# A minibinder along a target strand, one substitution at a time

The starting design is a 94-residue minibinder that lays its fourth strand alongside a strand of its target, the ribosomal subunit interface protein from Sutterellaceae.

Target: MTAQIVFHGINRSAAVEAAVNEKLEGLAKFDNQIGPCKVTVTQEGHQTMGPFTIRVDLVASGRNLIVTRTNQDVMAALTESFDTIRRSVVEEADKRRQH

Starting design: SNLKDGYEIKIPPPKVYKPNGKKVLTINIEMIARTLKGLEKALRIARKTAKETVKENKDADDIALTFLEDIKDPKLFKIASKDLSEIYKELRNQ

A model of the two together, with the target as the first chain:
């Protein structure tokens, strides 16, 4: 499973794409119904400078979960976004198990 | 099922996480929208409530916006997607 990755105002980066897909694979251990994922990387600053905004659109258990984070460093924004997504996925999975 | 005004919105109390001592205010918005008018009203409520939440939590070091939504119409989803990005920028620029 791979994410659709879109870059706005910044060139495509193989390192970012690899990190996204690695983090997406890591979510599967918390929810076996992880669906399509789209990640949008937006440069809000000038030239190659931050801030960068990462938006993650994830279908998990039939619902769309969207998380947005901003950081001066693109890899930090990516990490923060997927940490937030993971907390939400785990929380939703725990709710289902406690019924 | 048919929604009364073409939407439903739920905004539970925000959550605060402190990774590495950094206080992150997480605003959670849950939304269903089936009509343009319903979506526009839901987005207005989301914007107002999120801005109020940030004002009530000025000691936060960072903001995360989490959106759990059920918008099946691709045209409505595209509108919601753009507006959510603008809401997030507004919250960060307060």
């Amino acid at each position: 499973m791979t994410a659709q990755i879109v870059f706005h105002g910044i060139n495509r980066s193989a390192a970012v794409e690899a990190a996204v897909n690695e983090k997406l694979e890591g979510l599967a251990k918390f929810d076996n119904q992880i669906g399509p994922c789209k990640v949008t990387v937006t440069q809000e600053g000038h030239q190659t400078m931050g801030p960068f905004t990462i938006r993650v659109d994830l279908v998990a258990s039939g619902r769309n979960l969207i998380v947005t984070r901003t950081n001066q460093d693109v890899m930090a924004a990516l990490t923060e976004s997927f940490d937030t997504i993971r907390r939400s996925v785990v929380e939703e999975a725990d709710k289902r198990r406690q019924h | 099922s048919n929604l009364k005004d073409g939407y439903e919105i739920k905004i539970p109390p925000p959550k605060v996480y402190k990774p590495n001592g950094k206080k992150v205010l997480t605003i959670n918005i849950e939304m269903i929208a089936r009509t343009l008018k319903g979506l526009e009203k839901a987005l207005r409520i989301a914007r107002k409530t999120a801005k109020e939440t940030v004002k009530e939590n000025k000691d936060a070091d960072d903001i995360a916006l989490t959106f759990l939504e059920d918008i099946k119409d691709p045209k409505l989803f595209k509108i919601a997607s753009k507006d959510l990005s603008e809401i997030y920028k507004e919250l960060r620029n307060q």

Backbone hydrogen bonds join binder Leu65, Phe67 and Glu69 to target Thr68, Ile66 and Asn64. The binder's second helix rests on the target's sheet, while its second strand reaches Arg87 and Glu91 on a target helix.

All structures and outcomes here are computed predictions, not measurements. Each round compares one binder substitution with the parent, the best design so far.

## The paired strands and the helix beside them

Round 1 changes Ala64 to Asn, and predicted affinity is compromised. On the fourth strand, alanine sits against target Arg69. The larger, polar asparagine may not fit there, but the variant yields no reliable pose to check.

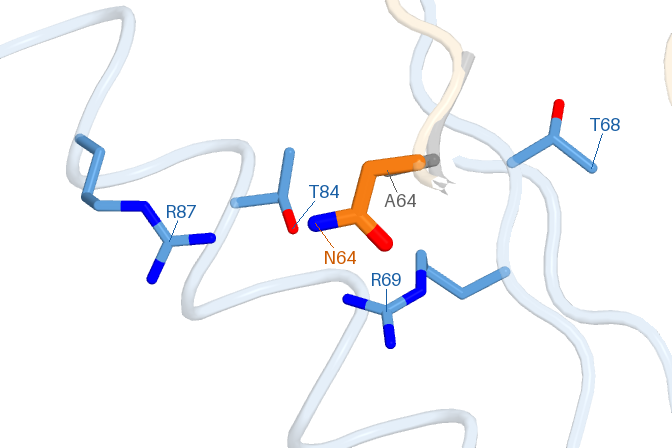
Ala64 to Asn, overlaid on the parent's pose, with the old side chain gray, the new one orange and target Thr68, Arg69, Thr84 and Arg87 blue. These views use one predicted model apiece and draw its polar contacts as dashes; the text follows the consensus of the predictions, so the two can differ.

Carrying Glu69 to Leu in round 2, the binder forms a far stronger predicted interaction than the parent. Both residues pair their backbone with target Asn64, but leucine trades glutamate's other contacts there for packing against target Ile66. A hydrophobic side chain probably suits that neighbor better than a charged one. This variant becomes the parent.

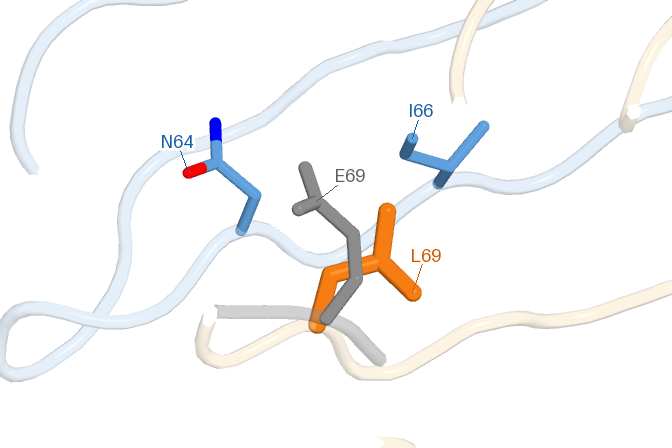
Glu69 to Leu, with target Asn64 and Ile66.

In round 3, calculations indicate that Tyr88 to Gln disfavors complex formation. From the second helix, tyrosine lies across target Thr68, Arg69 and Thr70 and hydrogen-bonds to Thr70. Glutamine bonds to both threonines but packs only against Thr68. The pose shifts, adding contacts along the fourth strand while losing the second strand's hold on target Arg87 and Glu91. The broad ring seems to help seat the binder.

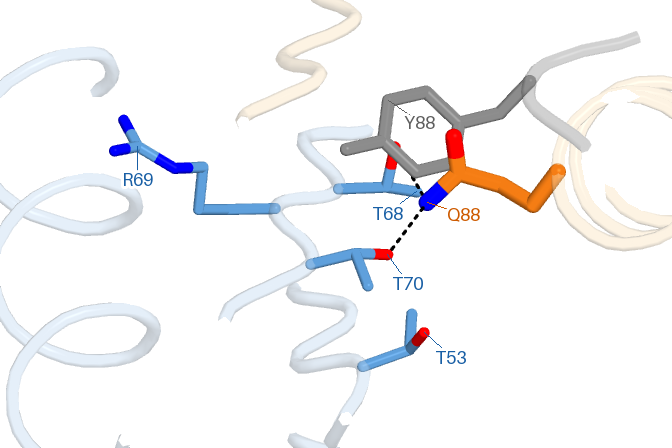
Tyr88 to Gln, with target Thr53, Thr68, Arg69 and Thr70.

## Around target Arg87 and Arg69

Round 4 takes Thr26 to Glu, which would seem to leave predicted affinity higher. Threonine, on the third strand, has no consistent partner, whereas glutamate has the length and charge to form a salt bridge with target Arg87. Binder Tyr17 also gains a hydrogen bond to target Arg69. Glu26 is kept.

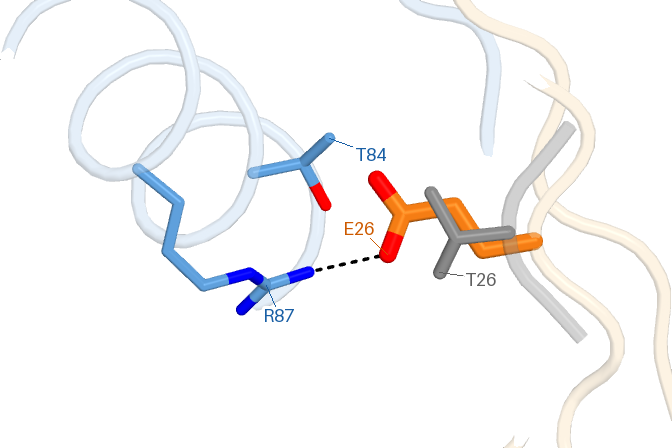
Thr26 to Glu, with target Thr84 and Arg87.

Round 5 tests Asp62 to Glu, and the verdict is a large predicted loss. Aspartate, on the fourth strand, forms a salt bridge with target Arg69 despite lying near target Glu80. Glutamate rests against target Gln72 instead, and the backbone bond between binder Leu65 and target Thr68 disappears. The charge is identical, so the extra length may be responsible in this parent.

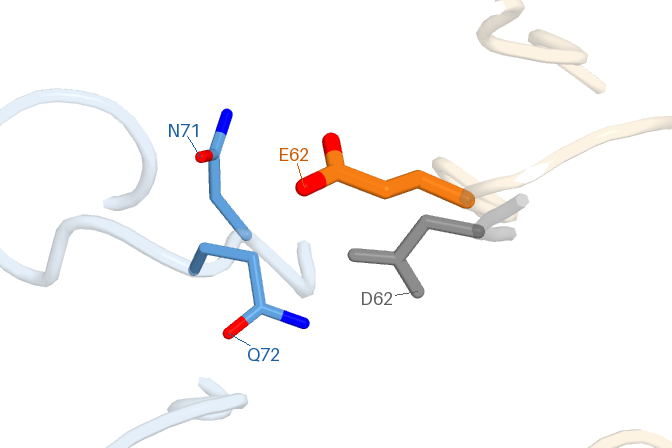
Asp62 to Glu, with the parent overlaid on the new pose beside target Asn71 and Gln72.

## Around target Arg63 and Ile66

With Leu69 to Ile in round 6, predicted affinity is severely compromised. Isoleucine only grazes target Asn64 and Ile66, leucine's backbone bond to Asn64 is gone, and the pose shifts. Glutamate and leucine both made that bond, so isoleucine's branch next to the backbone may be an awkward fit.

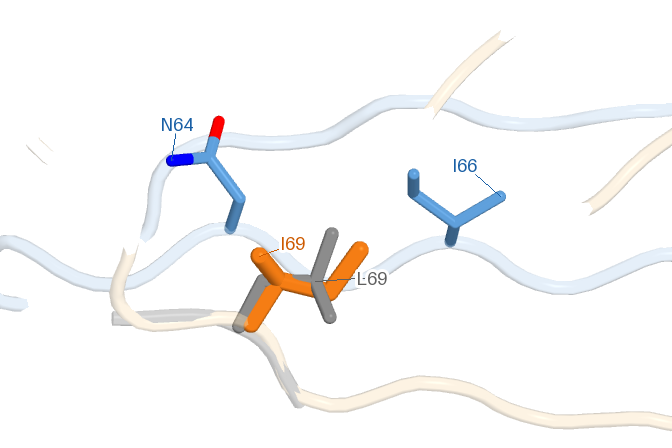
Leu69 to Ile, with target Asn64 and Ile66.

Carrying Leu68 to Glu in round 7, the binder has a weaker modelled interaction than the parent. This fourth-strand leucine nestles against target Arg63, Leu65 and Glu92. Glutamate still touches target Leu65 and forms a salt bridge with Arg63, but loses the Glu92 contact, while binder Phe77 leaves target Ile66. The new charge pair apparently cannot repay the lost packing.

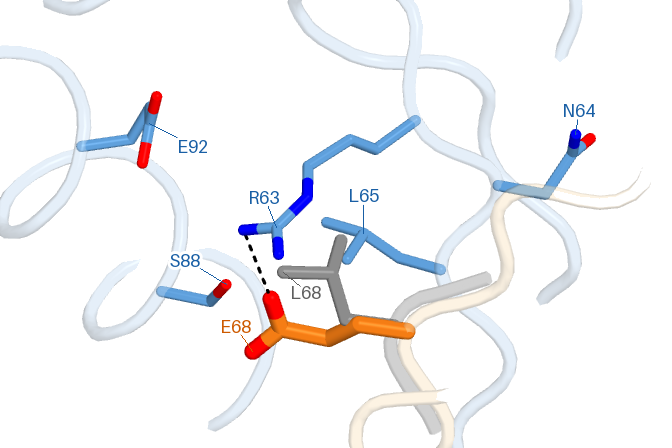
Leu68 to Glu, with target Arg63, Asn64, Leu65, Ser88 and Glu92.

In round 8, calculations indicate that Ser81 to Gln strongly disfavors the complex. Serine, on the second helix, hydrogen-bonds to target Arg55 through both backbone and side chain. Glutamine bonds to target Asp57 instead, and binder Phe77 and Leu84 lose contact with target Ile66. The longer side chain may keep the helix from settling onto the sheet.

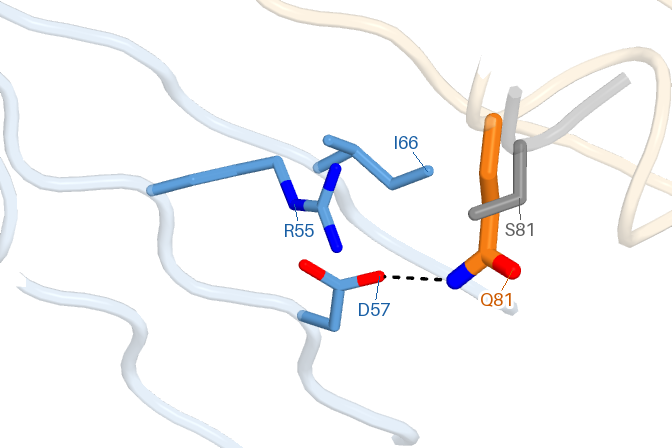
Ser81 to Gln, with target Arg55, Asp57 and Ile66.

## Charges on and beside the target helix

Round 9 takes Glu30 to Lys, which appears to leave predicted affinity lower. On the third strand, glutamate pairs with target Lys95 near the like-charged target Glu92. Lysine reverses this, pairing with Glu92 near Lys95. Each has an attraction and a repulsion, so the contacts do not explain the preference.

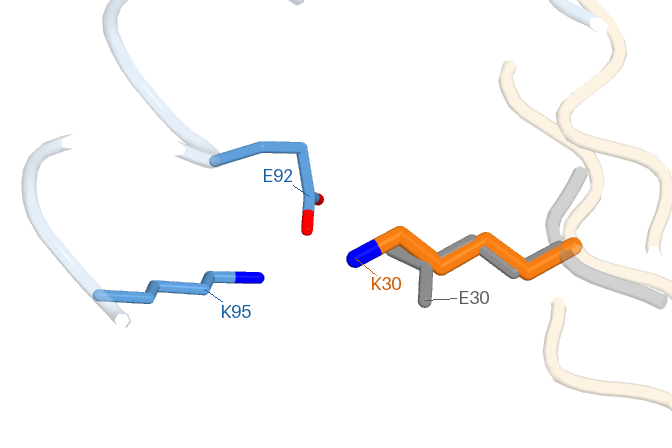
Glu30 to Lys, with target Glu92 and Lys95.

Round 10 tests Pro19 to Glu, and the verdict is a predicted gain. Proline, on the second strand, makes no lasting target contact. Glutamate forms a salt bridge with target Arg69, which plausibly outweighs its closeness to target Glu80 and Asp83. Binder Tyr17 gives up its bond to that arginine, and binder Tyr88 picks up target Thr53. Glu19 joins the parent.

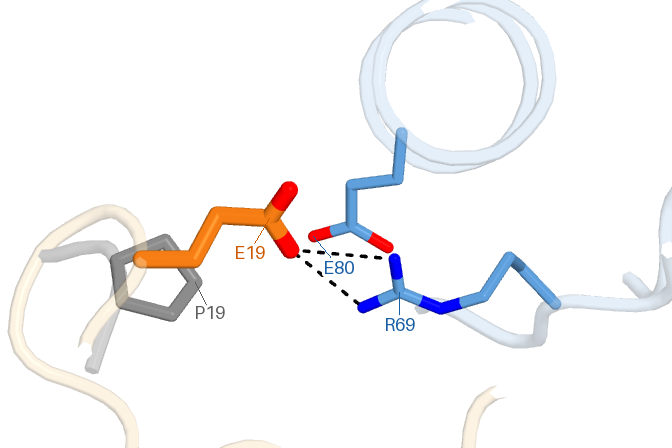
Pro19 to Glu, with target Arg69 and Glu80.

Round 11 repeats Asp62 to Glu in this new parent, and predicted affinity is badly compromised. This time glutamate keeps the salt bridge to target Arg69 and adds a hydrogen bond to target Asn71. Binder Tyr17 stops packing against target Arg87, but the contacts hardly account for so large a drop.

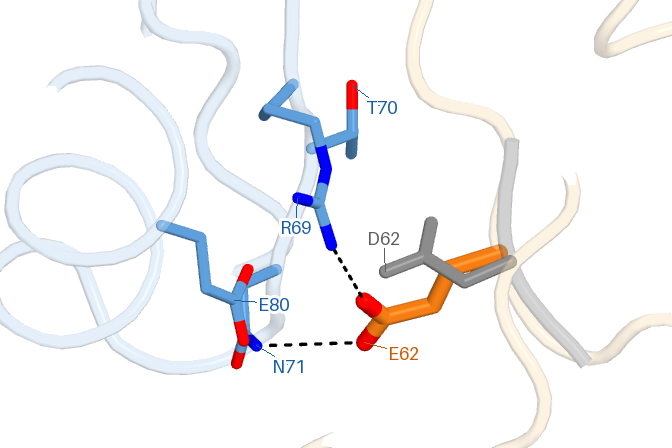
Asp62 to Glu, with target Arg69, Thr70, Asn71 and Glu80.

## Along the fourth strand

Carrying Thr66 to Val in round 12, the binder is predicted to hold the target more tightly than the parent does. Both residues lie against target Val67. Valine keeps threonine's shape but replaces its hydroxyl with a methyl, probably a better match for that nonpolar partner. Val66 is carried forward.

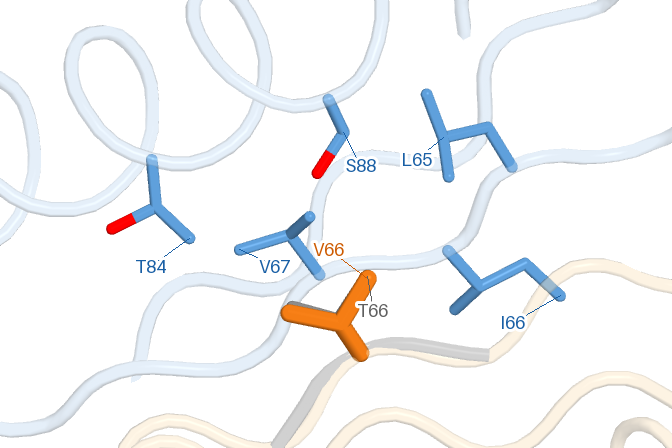
Thr66 to Val, with target Leu65, Ile66, Val67, Thr84 and Ser88.

Round 13 returns to Asp62 to Glu, and calculations indicate that it is roughly neutral toward complex formation. Glutamate again engages target Arg69 and Asn71. In this parent, however, aspartate lacks its own bridge to Arg69, so replacing it may cost less. Asp62 stays.

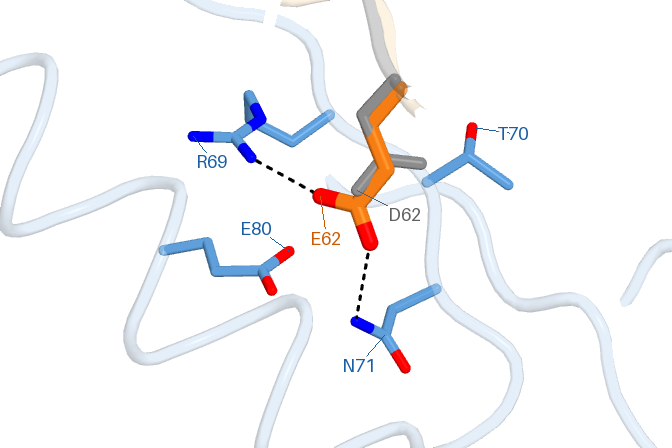
Asp62 to Glu, beside target Arg69, Thr70, Asn71 and Glu80.

Round 14 takes Asp70 to Glu, which seems to leave predicted affinity about where it was. Either acid leans against target Arg63, and the added length brings no new contact. The parent is unchanged.

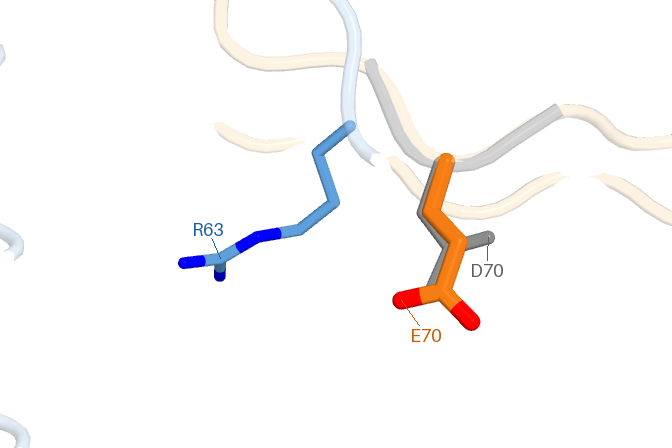
Asp70 to Glu, with target Arg63.

## The second helix against the sheet

Round 15 tests Phe77 to Gln, and the computed verdict is neutral. Phenylalanine packs against target Asn64 and Ile66, while glutamine merely brushes Asn64. The ring's contacts apparently add little in this parent, though Phe77 remains.

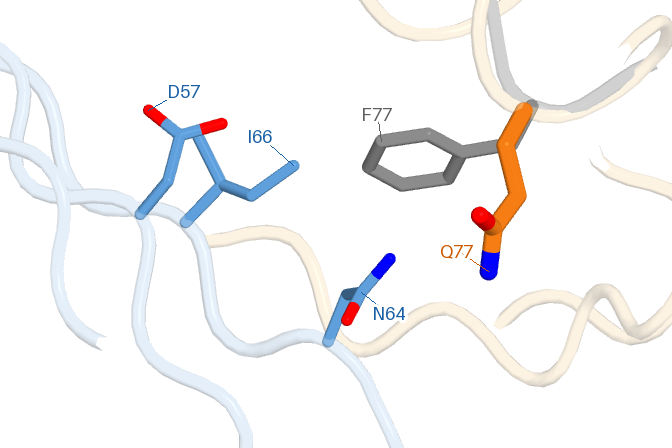
Phe77 to Gln, with target Asp57, Asn64 and Ile66.

With Ser81 to Asp in round 16, predicted affinity is essentially unaltered. Unlike glutamine, the shorter aspartate preserves the backbone bond to target Arg55. It also forms a salt bridge with that arginine, perhaps offset by repulsion from target Asp57. Ser81 is retained.

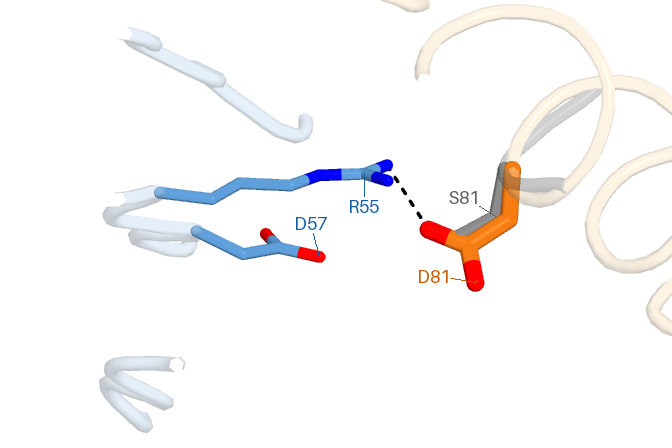
Ser81 to Asp, with target Arg55 and Asp57.

## The whole interface

The best design is the round 12 variant, which combines Glu69 to Leu, Thr26 to Glu, Pro19 to Glu and Thr66 to Val. It ranks far above the start in predicted binding, and its interface is modelled with confidence.

Best design: SNLKDGYEIKIPPPKVYKENGKKVLEINIEMIARTLKGLEKALRIARKTAKETVKENKDADDIALVFLLDIKDPKLFKIASKDLSEIYKELRNQ

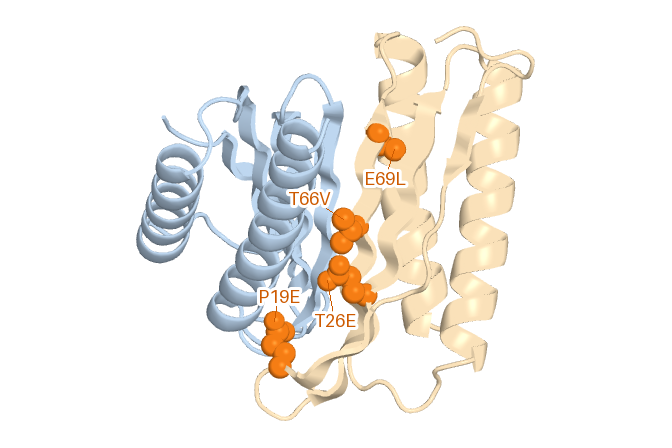
The final complex, with the target pale blue, the binder pale orange and side chains that differ from the start as orange spheres.

Against this target, the predictions favor a binder strand that pairs its backbone with target Asn64, Ile66 and Thr68 and carries nonpolar side chains: alanine at 64, valine at 66, and leucine at 68 and 69. On the binder's helix, they favor tyrosine at 88 and a short partner for target Arg55 at 81, either serine or aspartate. Around this core, they favor glutamates at binder positions 19, 26 and 30, facing target Arg69, Arg87 and Lys95.

Binder positions 70 and 77 tolerate the substitutions tried. The predictions argue against polar replacements at the nonpolar strand positions, glutamine at 81 or 88, and lysine at 30. Even conservative swaps deserve care: isoleucine at 69 sharply lowers predicted binding, and glutamate at 62 ranges from neutral to very costly depending on the parent.